Q: A tryptophan lies on a strand of this target, with valines and glutamates nearby. What is the protein, and how does the minibinder meet it?

Target: MVIRKASKEDIEAIYAIEVDSFSVPWSLESITKELENPVAYYLIAEEEGQVLGYAGLWDVVGEGQITNIAVRPSGRRKGIGKQLVDGLIAYGKEKNLEVLILEVRASNTPAINLYTGTGFTDIGRRKNYYTKPTEDAILMAYSIN

Starting binder: HLSKKELEKLLKEFKKWNKQARKDLEKAERAVAATDDPSKKYDIFYKLFEKVYAKYDYFLPLLKKNRKAYNDYWELLRDIFALVTKR

The predicted pose of the binder on its target:
Amino acid sequence: MVIRKASKEDIEAIYAIEVDSFSVPWSLESITKELENPVAYYLIAEEEGQVLGYAGLWDVVGEGQITNIAVRPSGRRKGIGKQLVDGLIAYGKEKNLEVLILEVRASNTPAINLYTGTGFTDIGRRKNYYTKPTEDAILMAYSIN
Amino acid sequence: HLSKKELEKLLKEFKKWNKQARKDLEKAERAVAATDDPSKKYDIFYKLFEKVYAKYDYFLPLLKKNRKAYNDYWELLRDIFALVTKR
């Protein structure tokens, strides 16, 4: 398992994970723009030449807003999600960010457990933040500085 | 270093600007809801993000000294991000 920075050559693999993970995936063009976005930082999880997951954040004003963490079904139960989150934390520490922040559906217990297990803590709740269905978000943070 | 009076003037500018940026976000939310095209959704997000982020350096002296302004700016950005991450 290798965790590495995403590059242009990964765009189609990221798109494939998007299609598997979301009912409304980002387009190839949108992923291209995101990888060129100066505030964005994206990681790839790769095993034997296969991209199994990706994650990213936006580094804005010393705050890292996690945009997405997605793992292929075939790559689940291999600790890939944890390795990707740990990679974003390592980036935040290297860049001396203040905090990493994310929102997650209150019902998404596997994701909340993943974030808690990597050292994120619950810092609040945004009522009715999500739709389809309507649901609260849990706001979680990892304090670095 | 800005004086107390200069910071108060900047706060008034920020409040007016933030109110307008929230109206722009409401328009963007409607536009995102009105299309099924992921590229159009991302373009709507990115144009608004660029517009709002372009003001960061201008307001930075205020954001460093005023916790409410800082929180309001970040909440605006998080809501803009939600145009494409709320999945």

A: It is [ribosomal protein bS18]-alanine N-acetyltransferase from Eubacteriales. All structures and outcomes here are computed predictions, not experimental measurements. The binder's second and third helices cover that tryptophan, Trp58, and its neighbours, while the binder's tail reaches target Phe22, Trp26 and Tyr129.

Q: The first round is Ala82→Phe, in the binder's third helix. How does it fare?

A: Predicted binding is reduced, so the starting design stays. Alanine only grazes target Tyr129, whereas phenylalanine rests against Tyr129 and Tyr130. However, binder Arg78 loses its salt bridge to target Glu103, and binder Lys86 its hydrogen bond to the Tyr129 backbone. The larger ring may displace these polar neighbours.

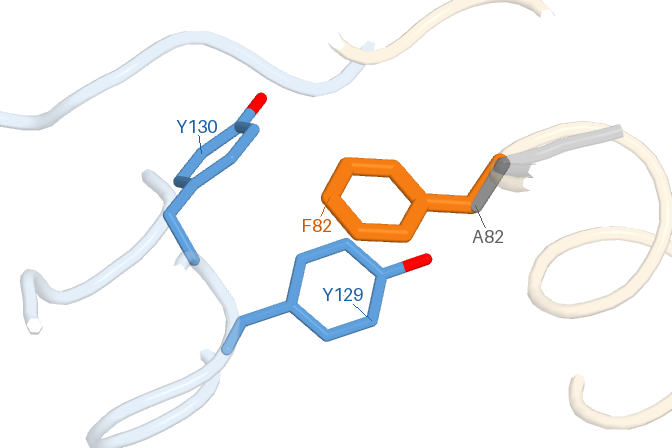
Ala82→Phe beside target Tyr129 and Tyr130, with the old side chain gray, the new one orange and target residues blue. The close-ups each come from a single predicted structure, whose polar contacts are dashed; the description keeps to bonds found in a majority of the models.

Q: What about Tyr56→Phe, in the second helix?

A: Predicted binding is essentially unchanged, and the mutation is not kept. Either ring lies against target Val61, suggesting that the hydroxyl adds little.

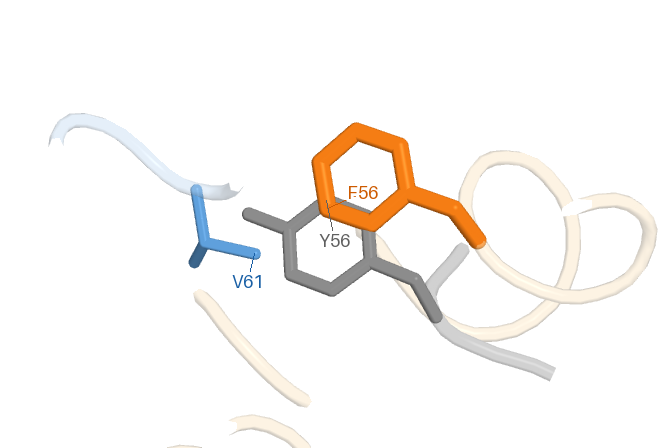
Tyr56→Phe next to target Val61.

Q: And Tyr42→Ala with Tyr46→Phe, in the same helix?

A: The pair is expected to hurt badly and is dropped. Binder Tyr42 had lain along target Ser30, Lys33 and Glu34, hydrogen bonding to the glutamate, while Tyr46 touched target Asn37. The variant cannot be placed reliably on the target, so its contacts are unknown.

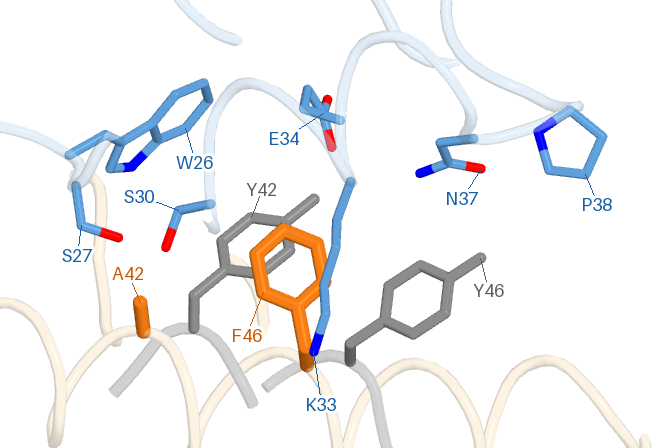
Tyr42→Ala and Tyr46→Phe with target Ser30, Lys33, Glu34 and Asn37.

Q: What does Tyr42→Thr do alone?

A: Predicted affinity decreases, so tyrosine stays. The binder's placement is again uncertain, but this round shows that position 42 matters by itself. Threonine has a hydroxyl too, yet is probably too short to cover the target helix and reach its Glu34.

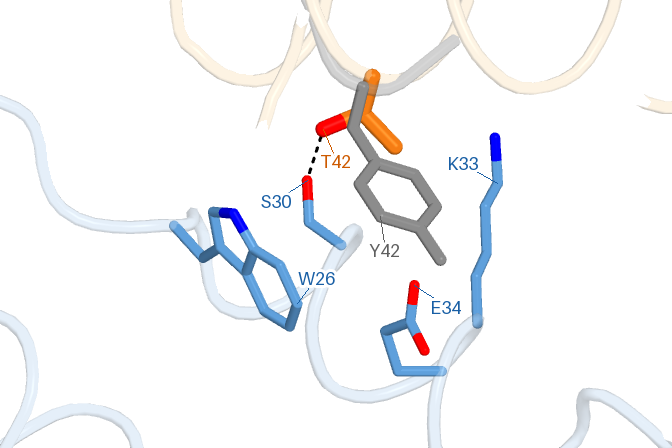
Tyr42→Thr near target Trp26, Ser30, Lys33 and Glu34.

Q: How about Trp74→Phe, in the third helix?

A: It makes little difference to predicted binding, and the start remains the best design so far. Phenylalanine keeps tryptophan's contacts with target Val61 and Glu63 and adds Val60, while binder Tyr46 leaves target Asn37. The larger ring seems unnecessary.

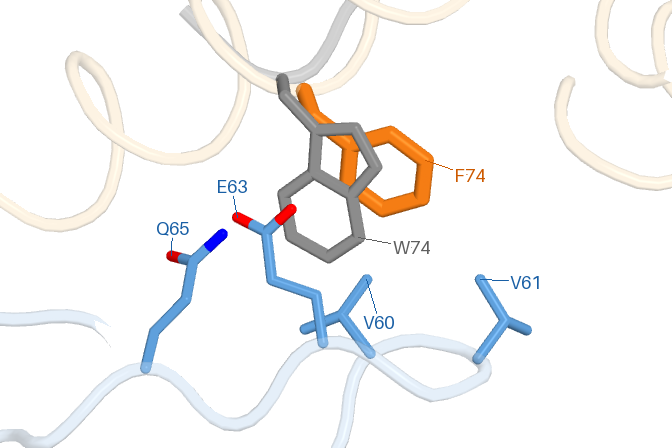
Trp74→Phe among target Val60, Val61, Glu63 and Gln65.

Q: The next round pairs Asp79→Gln with Val84→Tyr, further along that helix. What happens?

A: Predicted binding is reduced, and neither is kept. Binder Asp79 had a salt bridge to target Arg126, which neutral glutamine hardly reaches. Tyr84 still touches target Trp26, adds Thr67 and hydrogen bonds to the target's own Tyr42, but lacks valine's backbone hydrogen bond to Trp26. Binder Glu75 picks up Arg126, while binder Arg78 loses target Glu103. Either mutation could be responsible.

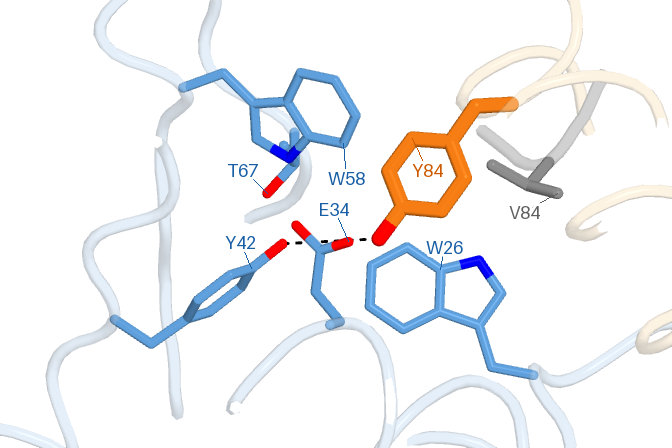
Val84→Tyr with target Trp26, Tyr42 and Thr67.

Q: And Trp74→Arg with Phe81→Lys, also in the third helix?

A: Predicted affinity increases greatly, making this the best design so far. Arg74 keeps the contacts with target Val61 and Glu63 and forms salt bridges to Glu63 and Glu98. Lys81 lies against target Trp58 and Gln65 as phenylalanine did, but also touches Thr67, hydrogen bonds to the Ile66 backbone and pairs with Glu103. Binder Tyr42 and Tyr70 gain hydrogen bonds as well.

Long, positive side chains plausibly suit this acidic surface because their stems pack while their tips meet carboxylates. Each mutation's share is unknown.

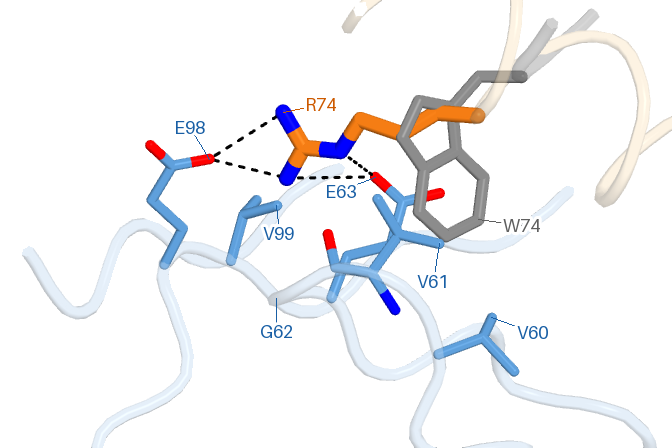
Trp74→Arg beside target Val61, Glu63 and Glu98.

Q: From that design, what comes of Arg67→Ile in the third helix and Arg87→Leu in the tail?

A: Predicted binding is sharply reduced, so both arginines stay. Isoleucine gives up Arg67's salt bridge to target Glu98 and finds no lasting partner. Arg87 had paired with target Glu18, rested on Phe22 and Trp26, and hydrogen bonded to Asn68 and the Val24 backbone. Leucine makes only a backbone hydrogen bond to target Tyr130. Distant contacts change too, suggesting that the binder shifts.

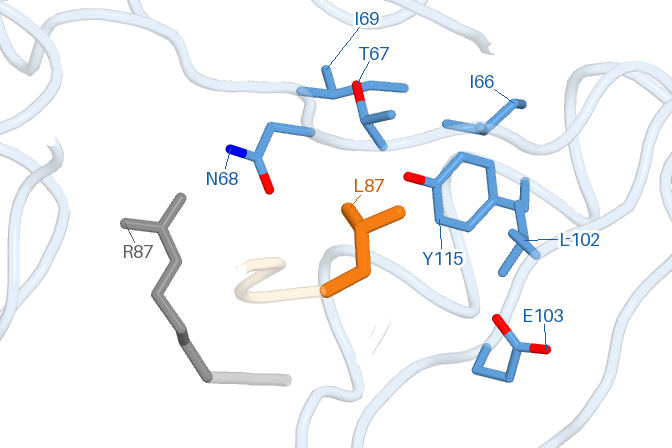
Arg87→Leu, with the old binder laid onto the new pose, near target Thr67, Asn68 and Glu103.

Q: What about Leu77→Tyr with Lys81→His, in the third helix?

A: Predicted affinity holds about level, and the pair is not adopted. Leucine only brushed the target, whereas Tyr77 settles against its Trp58 and Val60. His81 keeps target Trp58 and Thr67 but exchanges lysine's links to Glu103 and Ile66 for a hydrogen bond to Glu34. Gains and losses may cancel.

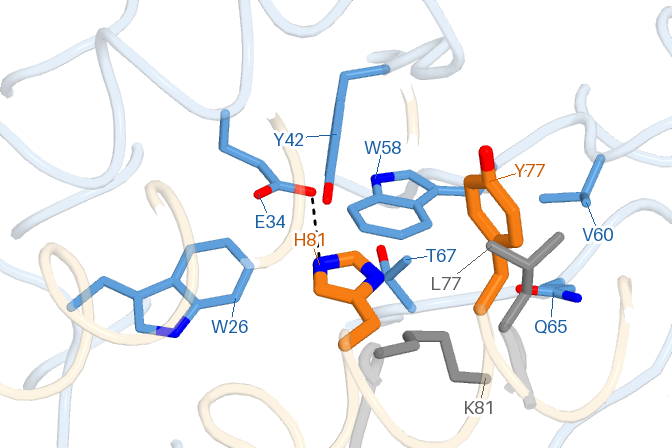
Leu77→Tyr and Lys81→His with target Glu34, Trp58, Val60 and Thr67.

Q: And Ser39→Asp, in the second helix, with Arg74→Trp?

A: This is expected to hurt a great deal, and both are discarded. Serine had hydrogen bonded to target Ser27 and Glu29. Aspartate bonds to Ser27 and Ser30 but brings a negative charge close to Glu29. Tryptophan spreads over target Val60, Val61, Glu63 and Gln65 without arginine's salt bridges. Repulsion, the loss of a polar tip at binder position 74, or both could be the cause.

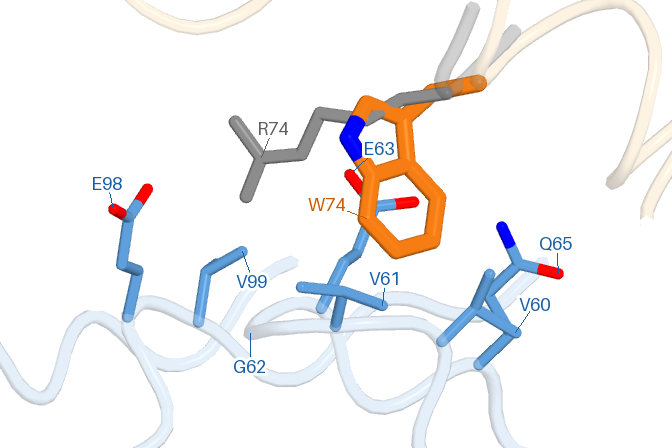
Arg74→Trp among target Val60, Val61, Glu63, Gln65 and Glu98.

Q: How do Tyr56→Gln and Leu77→Met do together?

A: Predicted binding is improved, and both enter the best design so far. Glutamine preserves tyrosine's contact with target Val61. Methionine fits against target Trp58 and Val60, perhaps because its flexible chain reaches a hydrophobic patch that branched leucine only skims. Other contacts rearrange, with binder Pro38 and Lys41 meeting target Val24, and neither mutation can take sole credit.

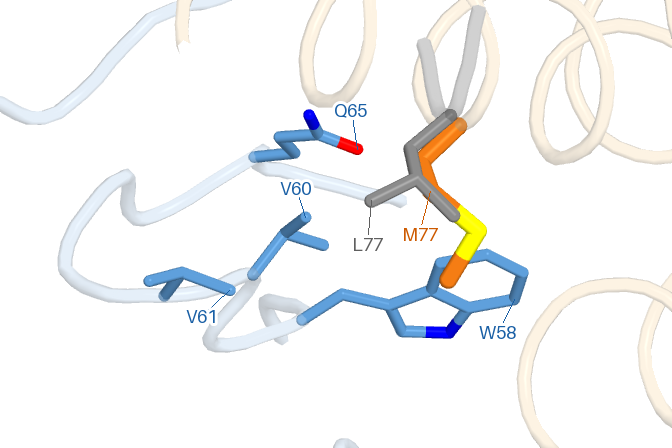
Leu77→Met beside target Trp58 and Val60.

Q: What does Arg74→Gln do on that background?

A: Predicted binding is about unchanged, so arginine remains. The salt bridges to target Glu63 and Glu98 go, but glutamine touches Val60 and Glu63 and hydrogen bonds to Gln65 and the Val60 backbone. Neutral hydrogen bonds can apparently stand in for the charge.

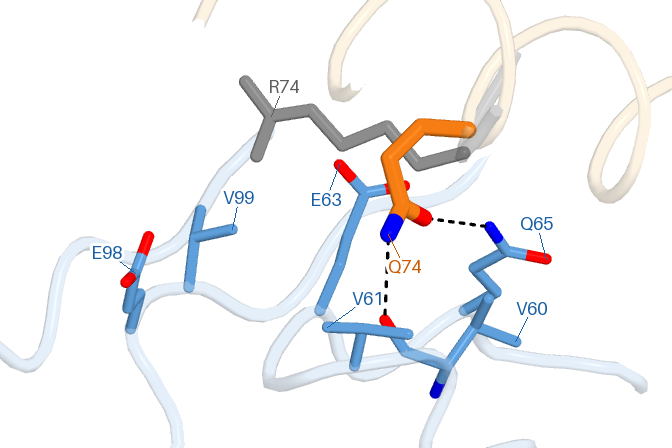
Arg74→Gln with target Val60, Glu63, Gln65 and Glu98.

Q: And Tyr70→Ile, in the third helix, with Arg87→Trp?

A: The pair is expected neither to help nor to hurt appreciably, and is left out. Isoleucine still touches target Val61 but loses tyrosine's hydrogen bonds to its backbone and to Glu98. Trp87 abandons arginine's network and merely grazes target Arg105. The contacts don't explain why this costs so little. It hints that the earlier double arginine replacement suffered from losing Arg67, or from leucine specifically.

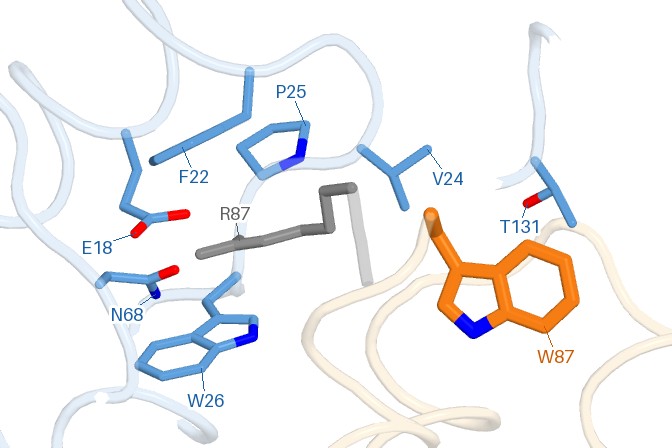
Arg87→Trp with target Glu18, Phe22, Trp26 and Asn68.

Q: What follows from Tyr73→Met and Arg78→His, both in the third helix?

A: Predicted affinity decreases, and neither is carried forward. Tyr73 had covered target Val60 and Val61, while methionine makes no consistent contact. His78 hydrogen bonds to target Glu103 and touches Arg126 and Tyr129, but gives up arginine's salt bridge to Glu63 and its packing against Gln65 and Ile101. Binder Asp79 also loses target Arg126. The new contacts seem too little compensation.

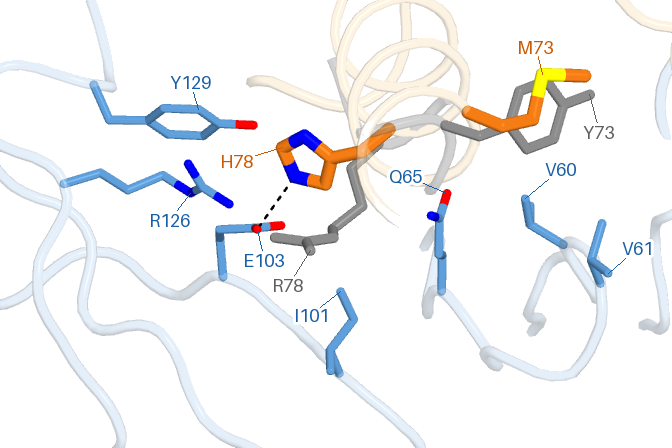
Tyr73→Met and Arg78→His near target Val60, Val61, Glu103 and Arg126.

Q: How about Phe45→Met, in the second helix?

A: It is expected to help, and joins the best design so far. Both side chains lie against target Trp58, and binder Tyr46 regains target Asn37. Methionine may mould to the tryptophan more easily than a rigid ring, though the contacts change too little to establish that.

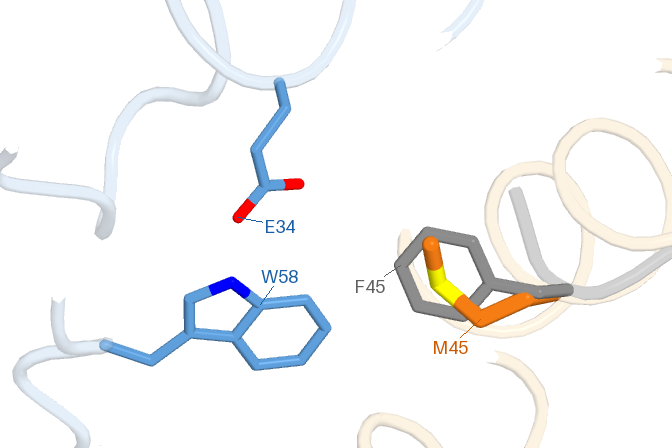
Phe45→Met beside target Glu34 and Trp58.

Q: And Ser39→Gln?

A: Predicted binding stays much the same, so serine is retained. Glutamine keeps the hydrogen bond to target Ser27, adds bonds to Ser30 and touches Glu29. The new bonds may only repay the cost of ordering a longer side chain and shedding its water.

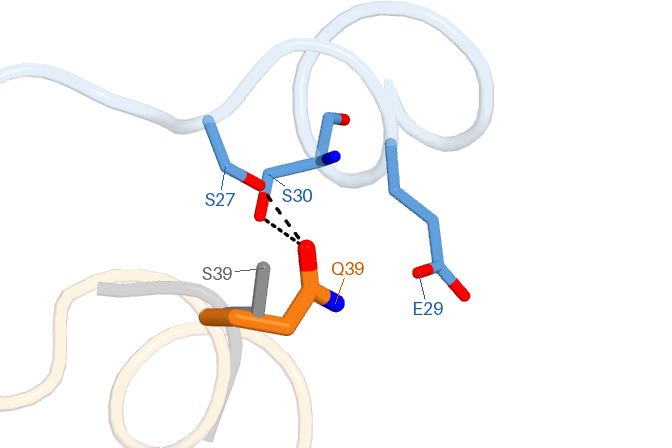
Ser39→Gln with target Ser27, Glu29 and Ser30.

Q: Which design ranks highest overall?

A: The one carrying Phe45→Met, Tyr56→Gln, Trp74→Arg, Leu77→Met and Phe81→Lys. Its predicted binding is greatly improved over the start, and its interface is modelled with confidence.

Final binder: HLSKKELEKLLKEFKKWNKQARKDLEKAERAVAATDDPSKKYDIMYKLFEKVYAKQDYFLPLLKKNRKAYNDYRELMRDIKALVTKR

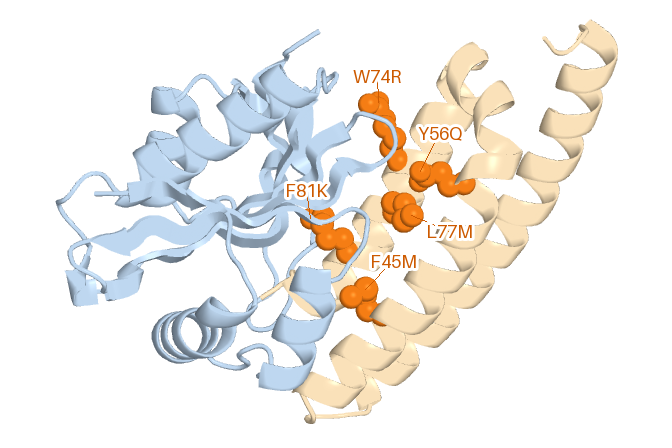
The whole final complex, with the target pale blue, the binder pale orange and side chains that differ from the start as orange spheres.

Q: So what does this target want from a binder?

A: The predictions favor long, polar side chains facing target Glu63, Glu98 and Glu103. Binder Arg74 and Lys81 together give the largest predicted gain, alongside the existing Arg67 and Arg78. Glutamine also serves at 74, as does histidine at 81 when paired with Tyr77. Around target Trp58, Val60 and Val61, they favor flexible packing from binder Met45, and from Met77 in company with Gln56. Against the target helix bearing Glu34, they favor keeping binder Tyr42.

They disfavor a small residue at binder position 42 and phenylalanine at 82. Paired mutations also suggest caution about placing an acid near target Glu29, returning tryptophan to binder position 74, enlarging Val84, or removing Tyr73's packing or the salt bridges of Arg67, Arg78 and Asp79. Added contacts alone do not ensure better predicted binding, especially when existing polar ones are lost.